Side-chain swaps in a nanobody modelled against a Chloroflexota response regulator

The target was a response regulator transcription factor from a Chloroflexota bacterium, possibly a single domain of the protein. Its site comprised helical surfaces and adjoining loops, including the C-terminal tail. All structures and binding effects described here were model predictions, not experimental findings.

Target sequence: MVSFLQNWIGRSRSLALDTLTDREKQILILVAQGLSNTEIAKYLVISEKTVRNHITHILAKLGLSTRAELIATAWRNGWLTNL

Starting nanobody: EVQLVESGGGLVQPGGSLRLSCAASGRTSSVQSMAWFRQAPGQEREFVAGILLQVDINLYADSVRGRFTNSRDNSKNTLYLQMNSLRAEDTAVYYCAAARSFFVRRLGKPSGLDYWGQGTLVTVSS

Here is the predicted structure of the unmutated complex.
């Protein structure tokens, strides 16, 4: 009984992440770990403007409004361990 | 338990190239990140390069960026380090390491890694 409900919730979170592109997943993982846009831009070899644009798209796709909400949601949902 | 075996070390001239391999075996599905460290005599182990496997994010120390490249063969559970434009200061024992976590900042420190290989010696000398 509990296992069935946990599997359903986990699949739903997985499907939400499937709406993200590979680049968006990369940025999500780095944002959720507390990296700055400058650090992300350096690691991915893109501009800070491009990082900001990706974060905006990630927020829209996930129905979130702020970077803080994104970080909190990623940790609450376990996305850093279940991508 | 995860086992890591490095190979490919050797003697090479300055400006030369070398490719290191790290074969992973055991419970490799638990591994979320891997890294290369190196240790020169009298020095602490230092981060060289790393990878967050699930999202394929490669990380490099500033001293090797542009010269060293990670690559991998998932069918063989093997991580490679292509080392180009080698310099005398690249001489060290190179270690492969792995972790069960995705945390970028933990990859930069030896204490952030869960599994270690025994090392392979790279000597860059005339």
């Amino acid at each position: 009984m509990v296992s069935f409900l946990q599997n359903w919730i986990g699949r739903s979170r997985s499907l939400a992440l499937d709406t993200l592109t590979d680049r968006e997943k990369q940025i999500l993982i780095l944002v959720a770990q507390g990296l700055s846009n400058t650090e992300i831009a350096k690691y991915l070899v893109i501009s800070e403007k491009t990082v900001r644009n990706h974060i905006t798209h990630i927020l829209a796709k996930l129905g979130l409004s702020t970077r803080a909400e994104l970080i909190a949601t990623a940790w609450r949902n376990g996305w850093l361990t279940n991508l | 338990e995860v086992q890591l075996v490095e190979s490919g070390g050797g003697l090479v001239q300055p400006g030369g190239s070398l490719r290191l391999s790290c074969a992973a075996s055991g419970r490799t599905s638990s591994v979320q990140s891997m890294a290369w460290f190196r240790q020169a005599p009298g020095q602490e182990r230092e981060f060289v390069a790393g990878i967050l496997l699930q999202v394929d994010i490669n990380l490099y120390a500033d001293s090797v960026r542009g010269r060293f490249t990670n690559s991998r063969d998932n069918s063989k559970n093997t991580l490679y380090l292509q080392m180009n434009s080698l310099r005398a200061e690249d001489t060290a024992v190179y270690y492969c390491a792995a972790a069960r976590s995705f945390f970028v900042r933990r990859l930069g420190k030896p204490s952030g890694l869960d599994y270690w290989g025994q090392g392979t010696l790279v000597t860059v000398s005339s």

Residues were numbered sequentially along each chain, not by an antibody scheme. The binder initially engaged the target mainly through CDR2 and CDR3, and each design was built on the running best.

The first design was Leu59→Val + Phe102→Gln + Arg105→Gly. In CDR2, Leu59 had rested on target Tyr43. In CDR3, Phe102 had touched target Ile29, Leu80 and Leu83 and hydrogen-bonded through its backbone to Gln33, while Arg105 had met target Leu35 and formed a salt bridge with Glu39. With these swaps, the binder was predicted to fall far below the starting design. No reliable pose emerged; losing hydrophobic bulk and a charge pair together may have been too much.

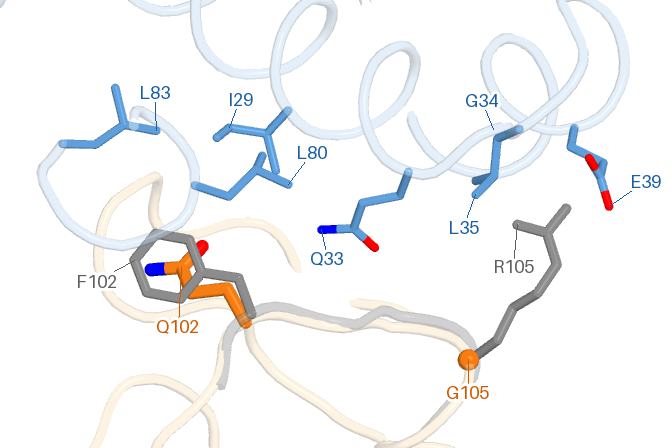
Phe102→Gln + Arg105→Gly overlaid on the earlier pose near target Ile29, Gln33 and Glu39, with old side chains gray, new ones orange and target residues blue. Here and below, any dashes link polar atoms that lie close in one sampled model; the description keeps to bonds found in a majority of the models.

Gln54→His altered a CDR2 residue that had lain against target Leu83 and hydrogen-bonded to its backbone. Predicted affinity held, and the starting design was retained. Histidine found no stable partner, suggesting that the glutamine's contacts had contributed little.

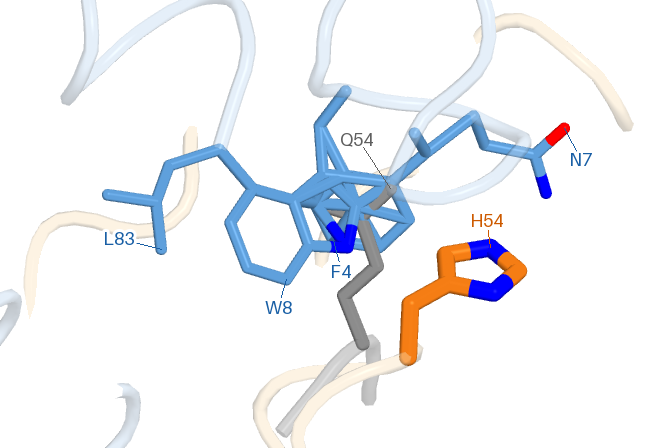
Gln54→His with target Phe4, Asn7, Trp8 and Leu83.

Val55→Tyr replaced a CDR2 residue whose backbone had hydrogen-bonded to target Gln26. The computed result was an improvement, and this design became the running best. Tyrosine kept that bond, packed on target Ile29 and hydrogen-bonded to the Trp79 backbone, so its longer, aromatic side chain probably reached surface that valine could not. Binder Phe47, Asp56 and Ile57 also gained contacts, while Gln54 let go of target Leu83.

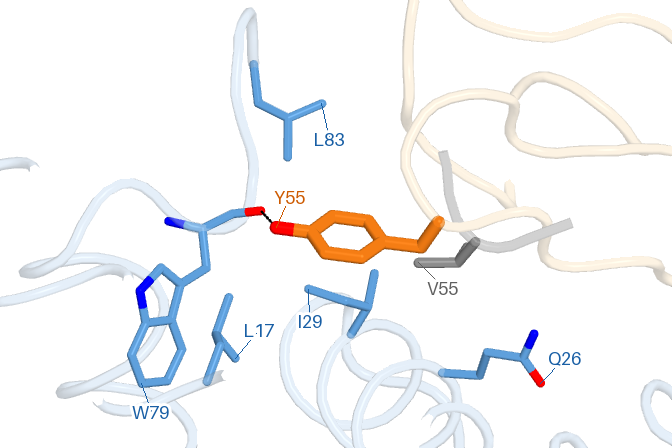
Val55→Tyr with target Leu17, Gln26, Ile29 and Trp79.

Next came Gln54→Arg + Phe103→Arg + Gly108→Ile. Binder Gln54 and CDR3 Gly108 had lacked steady partners, and Phe103 had leaned on target Gln33. So modified, the binder was predicted to outbind the running best by a wide margin, and all three swaps were carried forward. Arg54 hydrogen-bonded to target Thr81, Arg103 lay against Leu83, and Ile108 packed on Tyr43. Engaging two idle positions plausibly helped, although no swap could be credited individually.

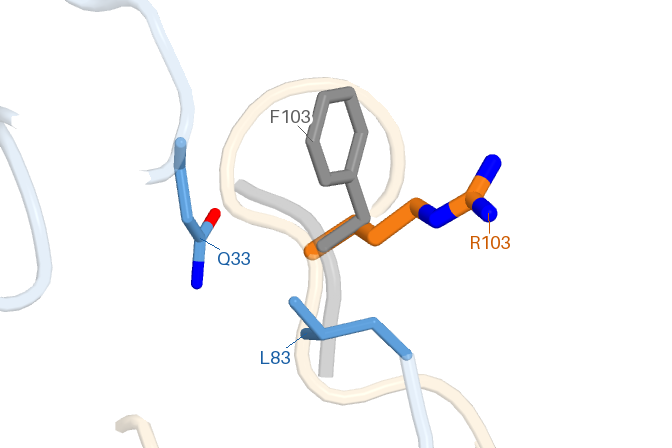
Phe103→Arg with target Gln33 and Leu83.

In Arg54→Thr + Phe102→Met + Val104→Ile, the arginine had bonded to target Thr81, the phenylalanine had covered Ile29 and Leu83, and the CDR3 valine had touched Leu35. Modelled affinity fell. Met102 packed on target Leu80 and Leu83, and Ile104 added Leu30 and Gln33, but Thr54 had no lasting contact and binder Phe47 left target Tyr43. The added packing apparently did not offset these losses.

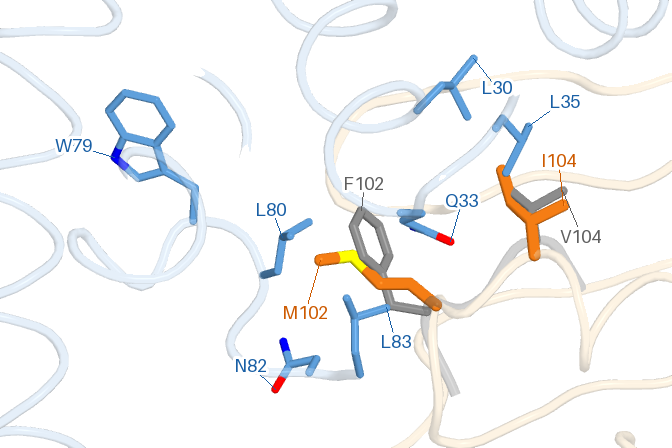
Phe102→Met + Val104→Ile with target Leu30, Gln33, Leu35, Leu80 and Leu83.

Asp56→Ser changed a CDR2 residue whose backbone had hydrogen-bonded to target Gln26. The prediction showed no real departure from the running best, so aspartate stayed. Serine made the same bond, as might be expected of a main-chain interaction.

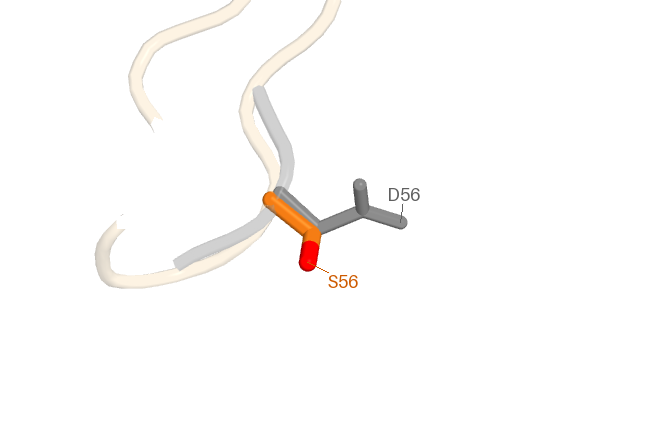
Asp56→Ser, with no target residue near enough to be drawn.

Leu52→Ala + Ile57→Glu + Arg105→His followed. In CDR2, Leu52 had grazed target Leu30 and Gln33, and Ile57 had packed on Gln26, Ile29 and Leu30. Binder Arg105 had bonded to the target's Gly34 backbone and paired with Glu39. Thus altered, the binder was predicted to underperform severely, and no pose could be trusted. A carboxylate against a hydrophobic helix face and loss of the salt bridge were both plausible causes.

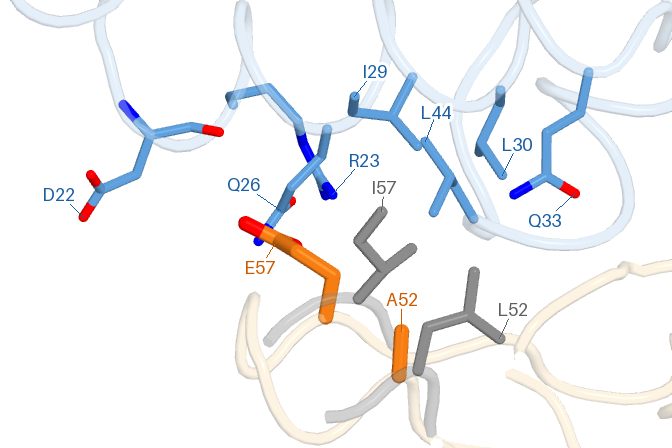
Leu52→Ala + Ile57→Glu overlaid on the earlier pose near target Gln26, Ile29, Leu30 and Gln33.

Phe102→Tyr added a hydroxyl to the ring that had sat on target Ile29 and Leu83. Predicted affinity dropped. Tyrosine kept Leu83 and the backbone bond to target Gln33, but exchanged Ile29 for Asn82. The larger, more polar ring may have fitted poorly beside this hydrophobic surface.

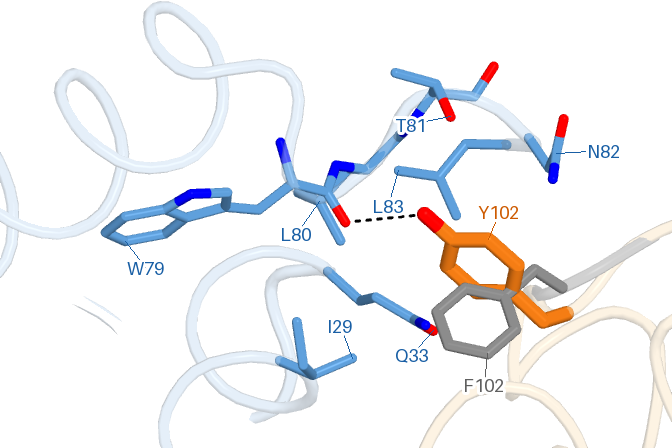
Phe102→Tyr with target Ile29, Gln33, Asn82 and Leu83.

Tyr55→Ile removed a residue that had packed on target Leu17 and Ile29 and hydrogen-bonded to Gln26 and Trp79. The computed outcome was a decline from the running best. Isoleucine merely rested on Gln26, suggesting that a branched aliphatic side chain lacked the reach of a ring.

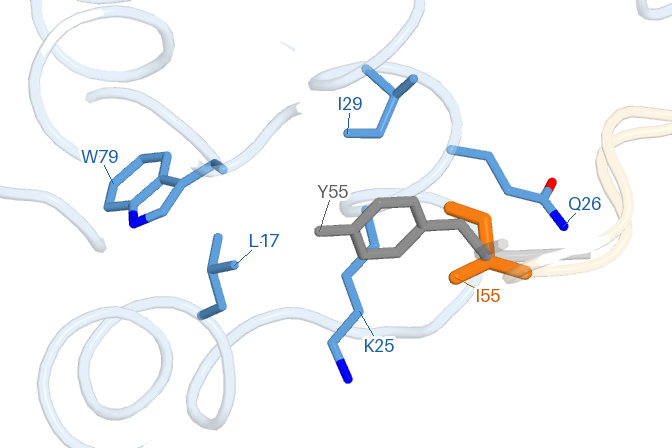
Tyr55→Ile with target Leu17, Gln26, Ile29 and Trp79.

Arg54→Asn + Asn58→Leu + Arg100→Ser replaced the partner of target Thr81, a CDR2 residue skimming target Tyr43 and Leu44, and a CDR3 residue brushing target Asn82. With these in place, the binder was predicted to trail the running best. Asn54 turned to target Leu83, Leu58 remained peripheral and Ser100 had no steady contact. Losing the Thr81 bond or the two positive charges might have been responsible.

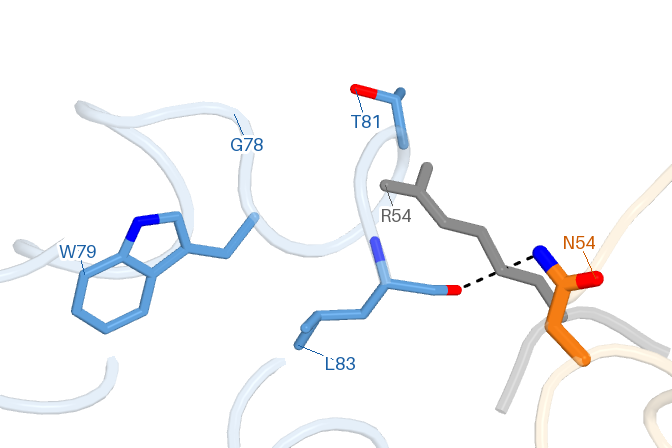
Arg54→Asn with target Gly78, Trp79, Thr81 and Leu83.

Tyr55→Trp enlarged the ring that had contacted target Leu17, Ile29 and Trp79. Modelled affinity was essentially unchanged, and tyrosine was kept. Tryptophan retained target Ile29 and the backbone bond to Gln26, and gained Leu80, but lacked the Leu17 contact and Trp79 bond. Aromatic packing therefore seemed more important than that particular hydrogen bond.

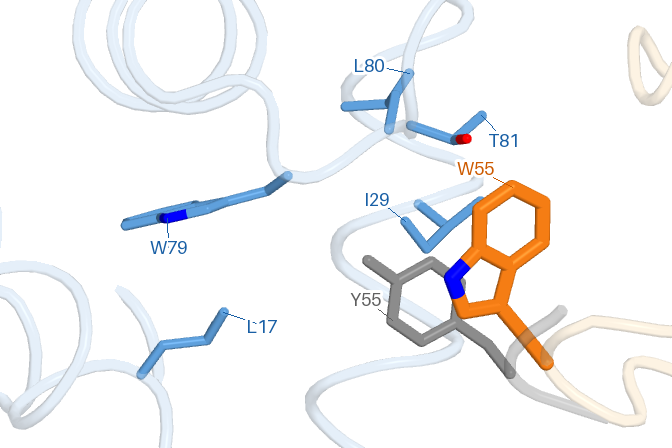
Tyr55→Trp with target Leu17, Ile29, Trp79 and Leu80.

Phe102→Ala stripped away the ring lying on target Ile29 and Leu83. The calculation placed this design level with the running best, which was retained. Alanine kept the backbone bond to target Gln33 and added a main-chain bond with Asn82, while binder Tyr55 traded its Gln26 bond for one to the Thr81 backbone. The ring was apparently dispensable, perhaps because these adjustments compensated.

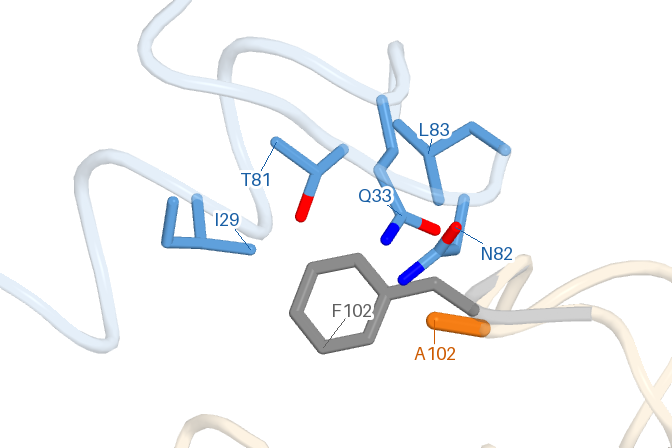
Phe102→Ala with target Ile29, Gln33, Asn82 and Leu83.

Phe102→Met, now alone, put a flexible chain where the ring had met target Ile29 and Leu83. The binder was predicted to match the running best, and phenylalanine stayed. Methionine preserved the Gln33 bond and Leu83 packing. This suggested that the earlier decline with methionine had involved the accompanying swaps, Arg54→Thr or Val104→Ile.

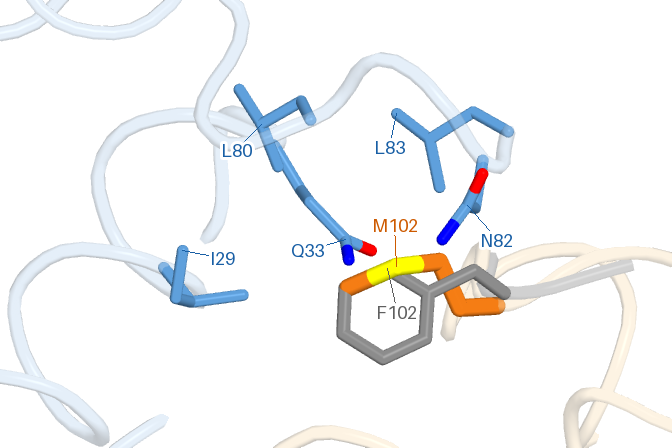
Phe102→Met with target Ile29, Gln33, Leu80 and Leu83.

Arg54→Lys exchanged the side chain bonded to target Thr81. Computed affinity held steady, and arginine remained. Lysine formed the same bond, so either long, basic side chain appeared adequate.

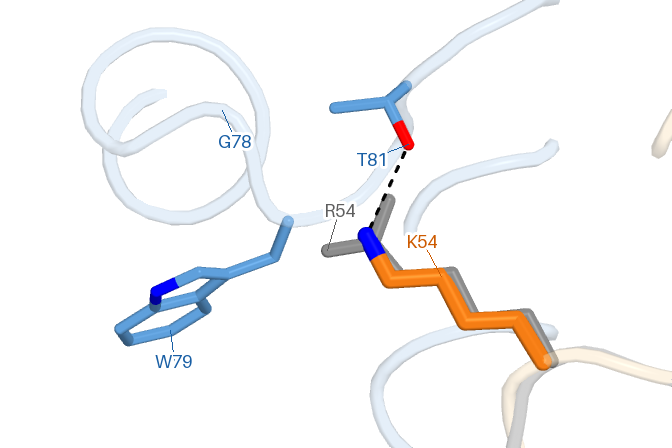
Arg54→Lys with target Gly78, Trp79 and Thr81.

In Arg54→Glu + Tyr55→Phe + Ile108→Leu, the original residues had engaged target Thr81, the patch around Ile29 and Trp79, and Tyr43, respectively. The predicted effect was a decline. Glu54 scarcely reached target Thr81, Phe55 kept only Ile29, and Leu108 still packed on Tyr43. Charge reversal or the sparser contacts at binder position 55 could have explained it.

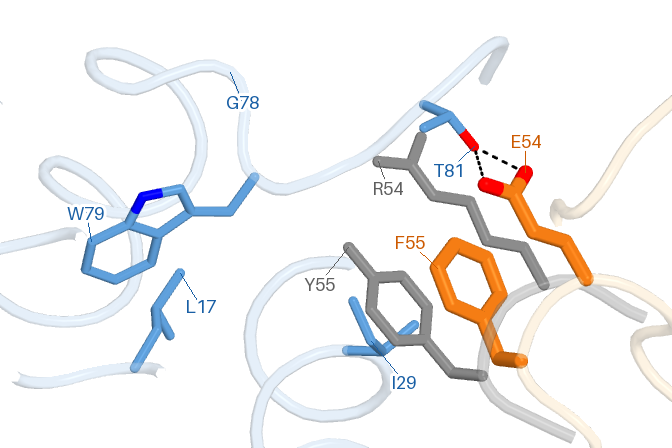
Arg54→Glu + Tyr55→Phe with target Leu17, Ile29, Trp79 and Thr81.

Leu59→Val + Phe102→Ile + Val104→Leu reshaped residues that had packed on target Leu30 and Tyr43, on Ile29 and Leu83, and on Leu35, respectively. Carrying these swaps, the binder was predicted to underperform the running best. Val59 lost target Leu30, Ile102 lost Ile29, and Leu104 moved from Leu35 to Leu30 and Tyr43. Framework Phe47 and Tyr60 lost their hold around target Tyr43 and Val45, hinting that the repacking had displaced that edge of the binder.

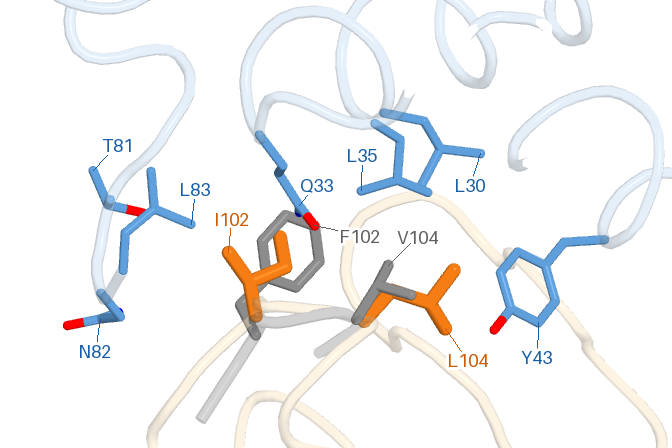
Phe102→Ile + Val104→Leu with target Leu30, Leu35, Tyr43 and Leu83.

Arg54→Glu + Arg103→Leu + Ile108→Leu changed residues that had contacted target Thr81, Leu83 and Tyr43, respectively. Predicted affinity fell. Each replacement kept its predecessor's partner, so the contacts did not explain the result. The shift toward negative charge was one possible cause.

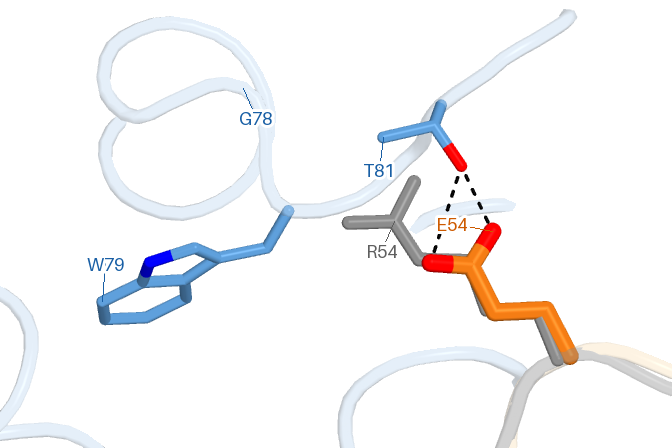
Arg54→Glu with target Gly78, Trp79 and Thr81.

The best design overall carried Gln54→Arg + Val55→Tyr + Phe103→Arg + Gly108→Ile. It was predicted to bind far better than the starting nanobody, although its interface was modelled with only moderate confidence.

Final sequence: EVQLVESGGGLVQPGGSLRLSCAASGRTSSVQSMAWFRQAPGQEREFVAGILLRYDINLYADSVRGRFTNSRDNSKNTLYLQMNSLRAEDTAVYYCAAARSFRVRRLIKPSGLDYWGQGTLVTVSS

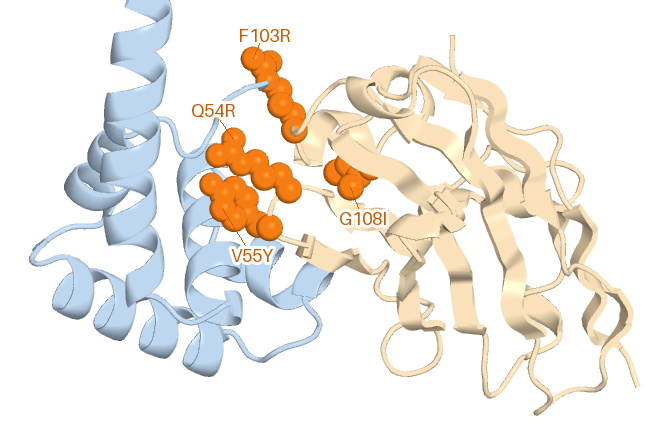
The whole final complex, with the target pale blue, the binder pale orange and side chains differing from the start as orange spheres.

For this target, the predictions favored a large aromatic, tyrosine or tryptophan, at binder position 55 against target Ile29, and arginine or lysine at position 54 beside target Thr81. Binder Arg103 on target Leu83 and Ile108 on Tyr43 were supported only as part of a combination. The preferred interface also kept binder Ile57 and Leu59 on the hydrophobic surface formed by target Ile29, Leu30 and Tyr43, binder Val104 on target Leu35, and binder Arg105 paired with target Glu39, although none was tested alone. Binder positions 56 and 102 made backbone bonds to target Gln26 and Gln33 and were more permissive, the former accepting serine and the latter alanine or methionine.

The predictions argued against tyrosine at binder position 102 and valine or isoleucine at 55. Less directly, they disfavored short or acidic residues at 54, an acid at 57, shortening Leu59, enlarging Val104 and removing Arg105, each of which appeared only in combinations predicted to bind more weakly.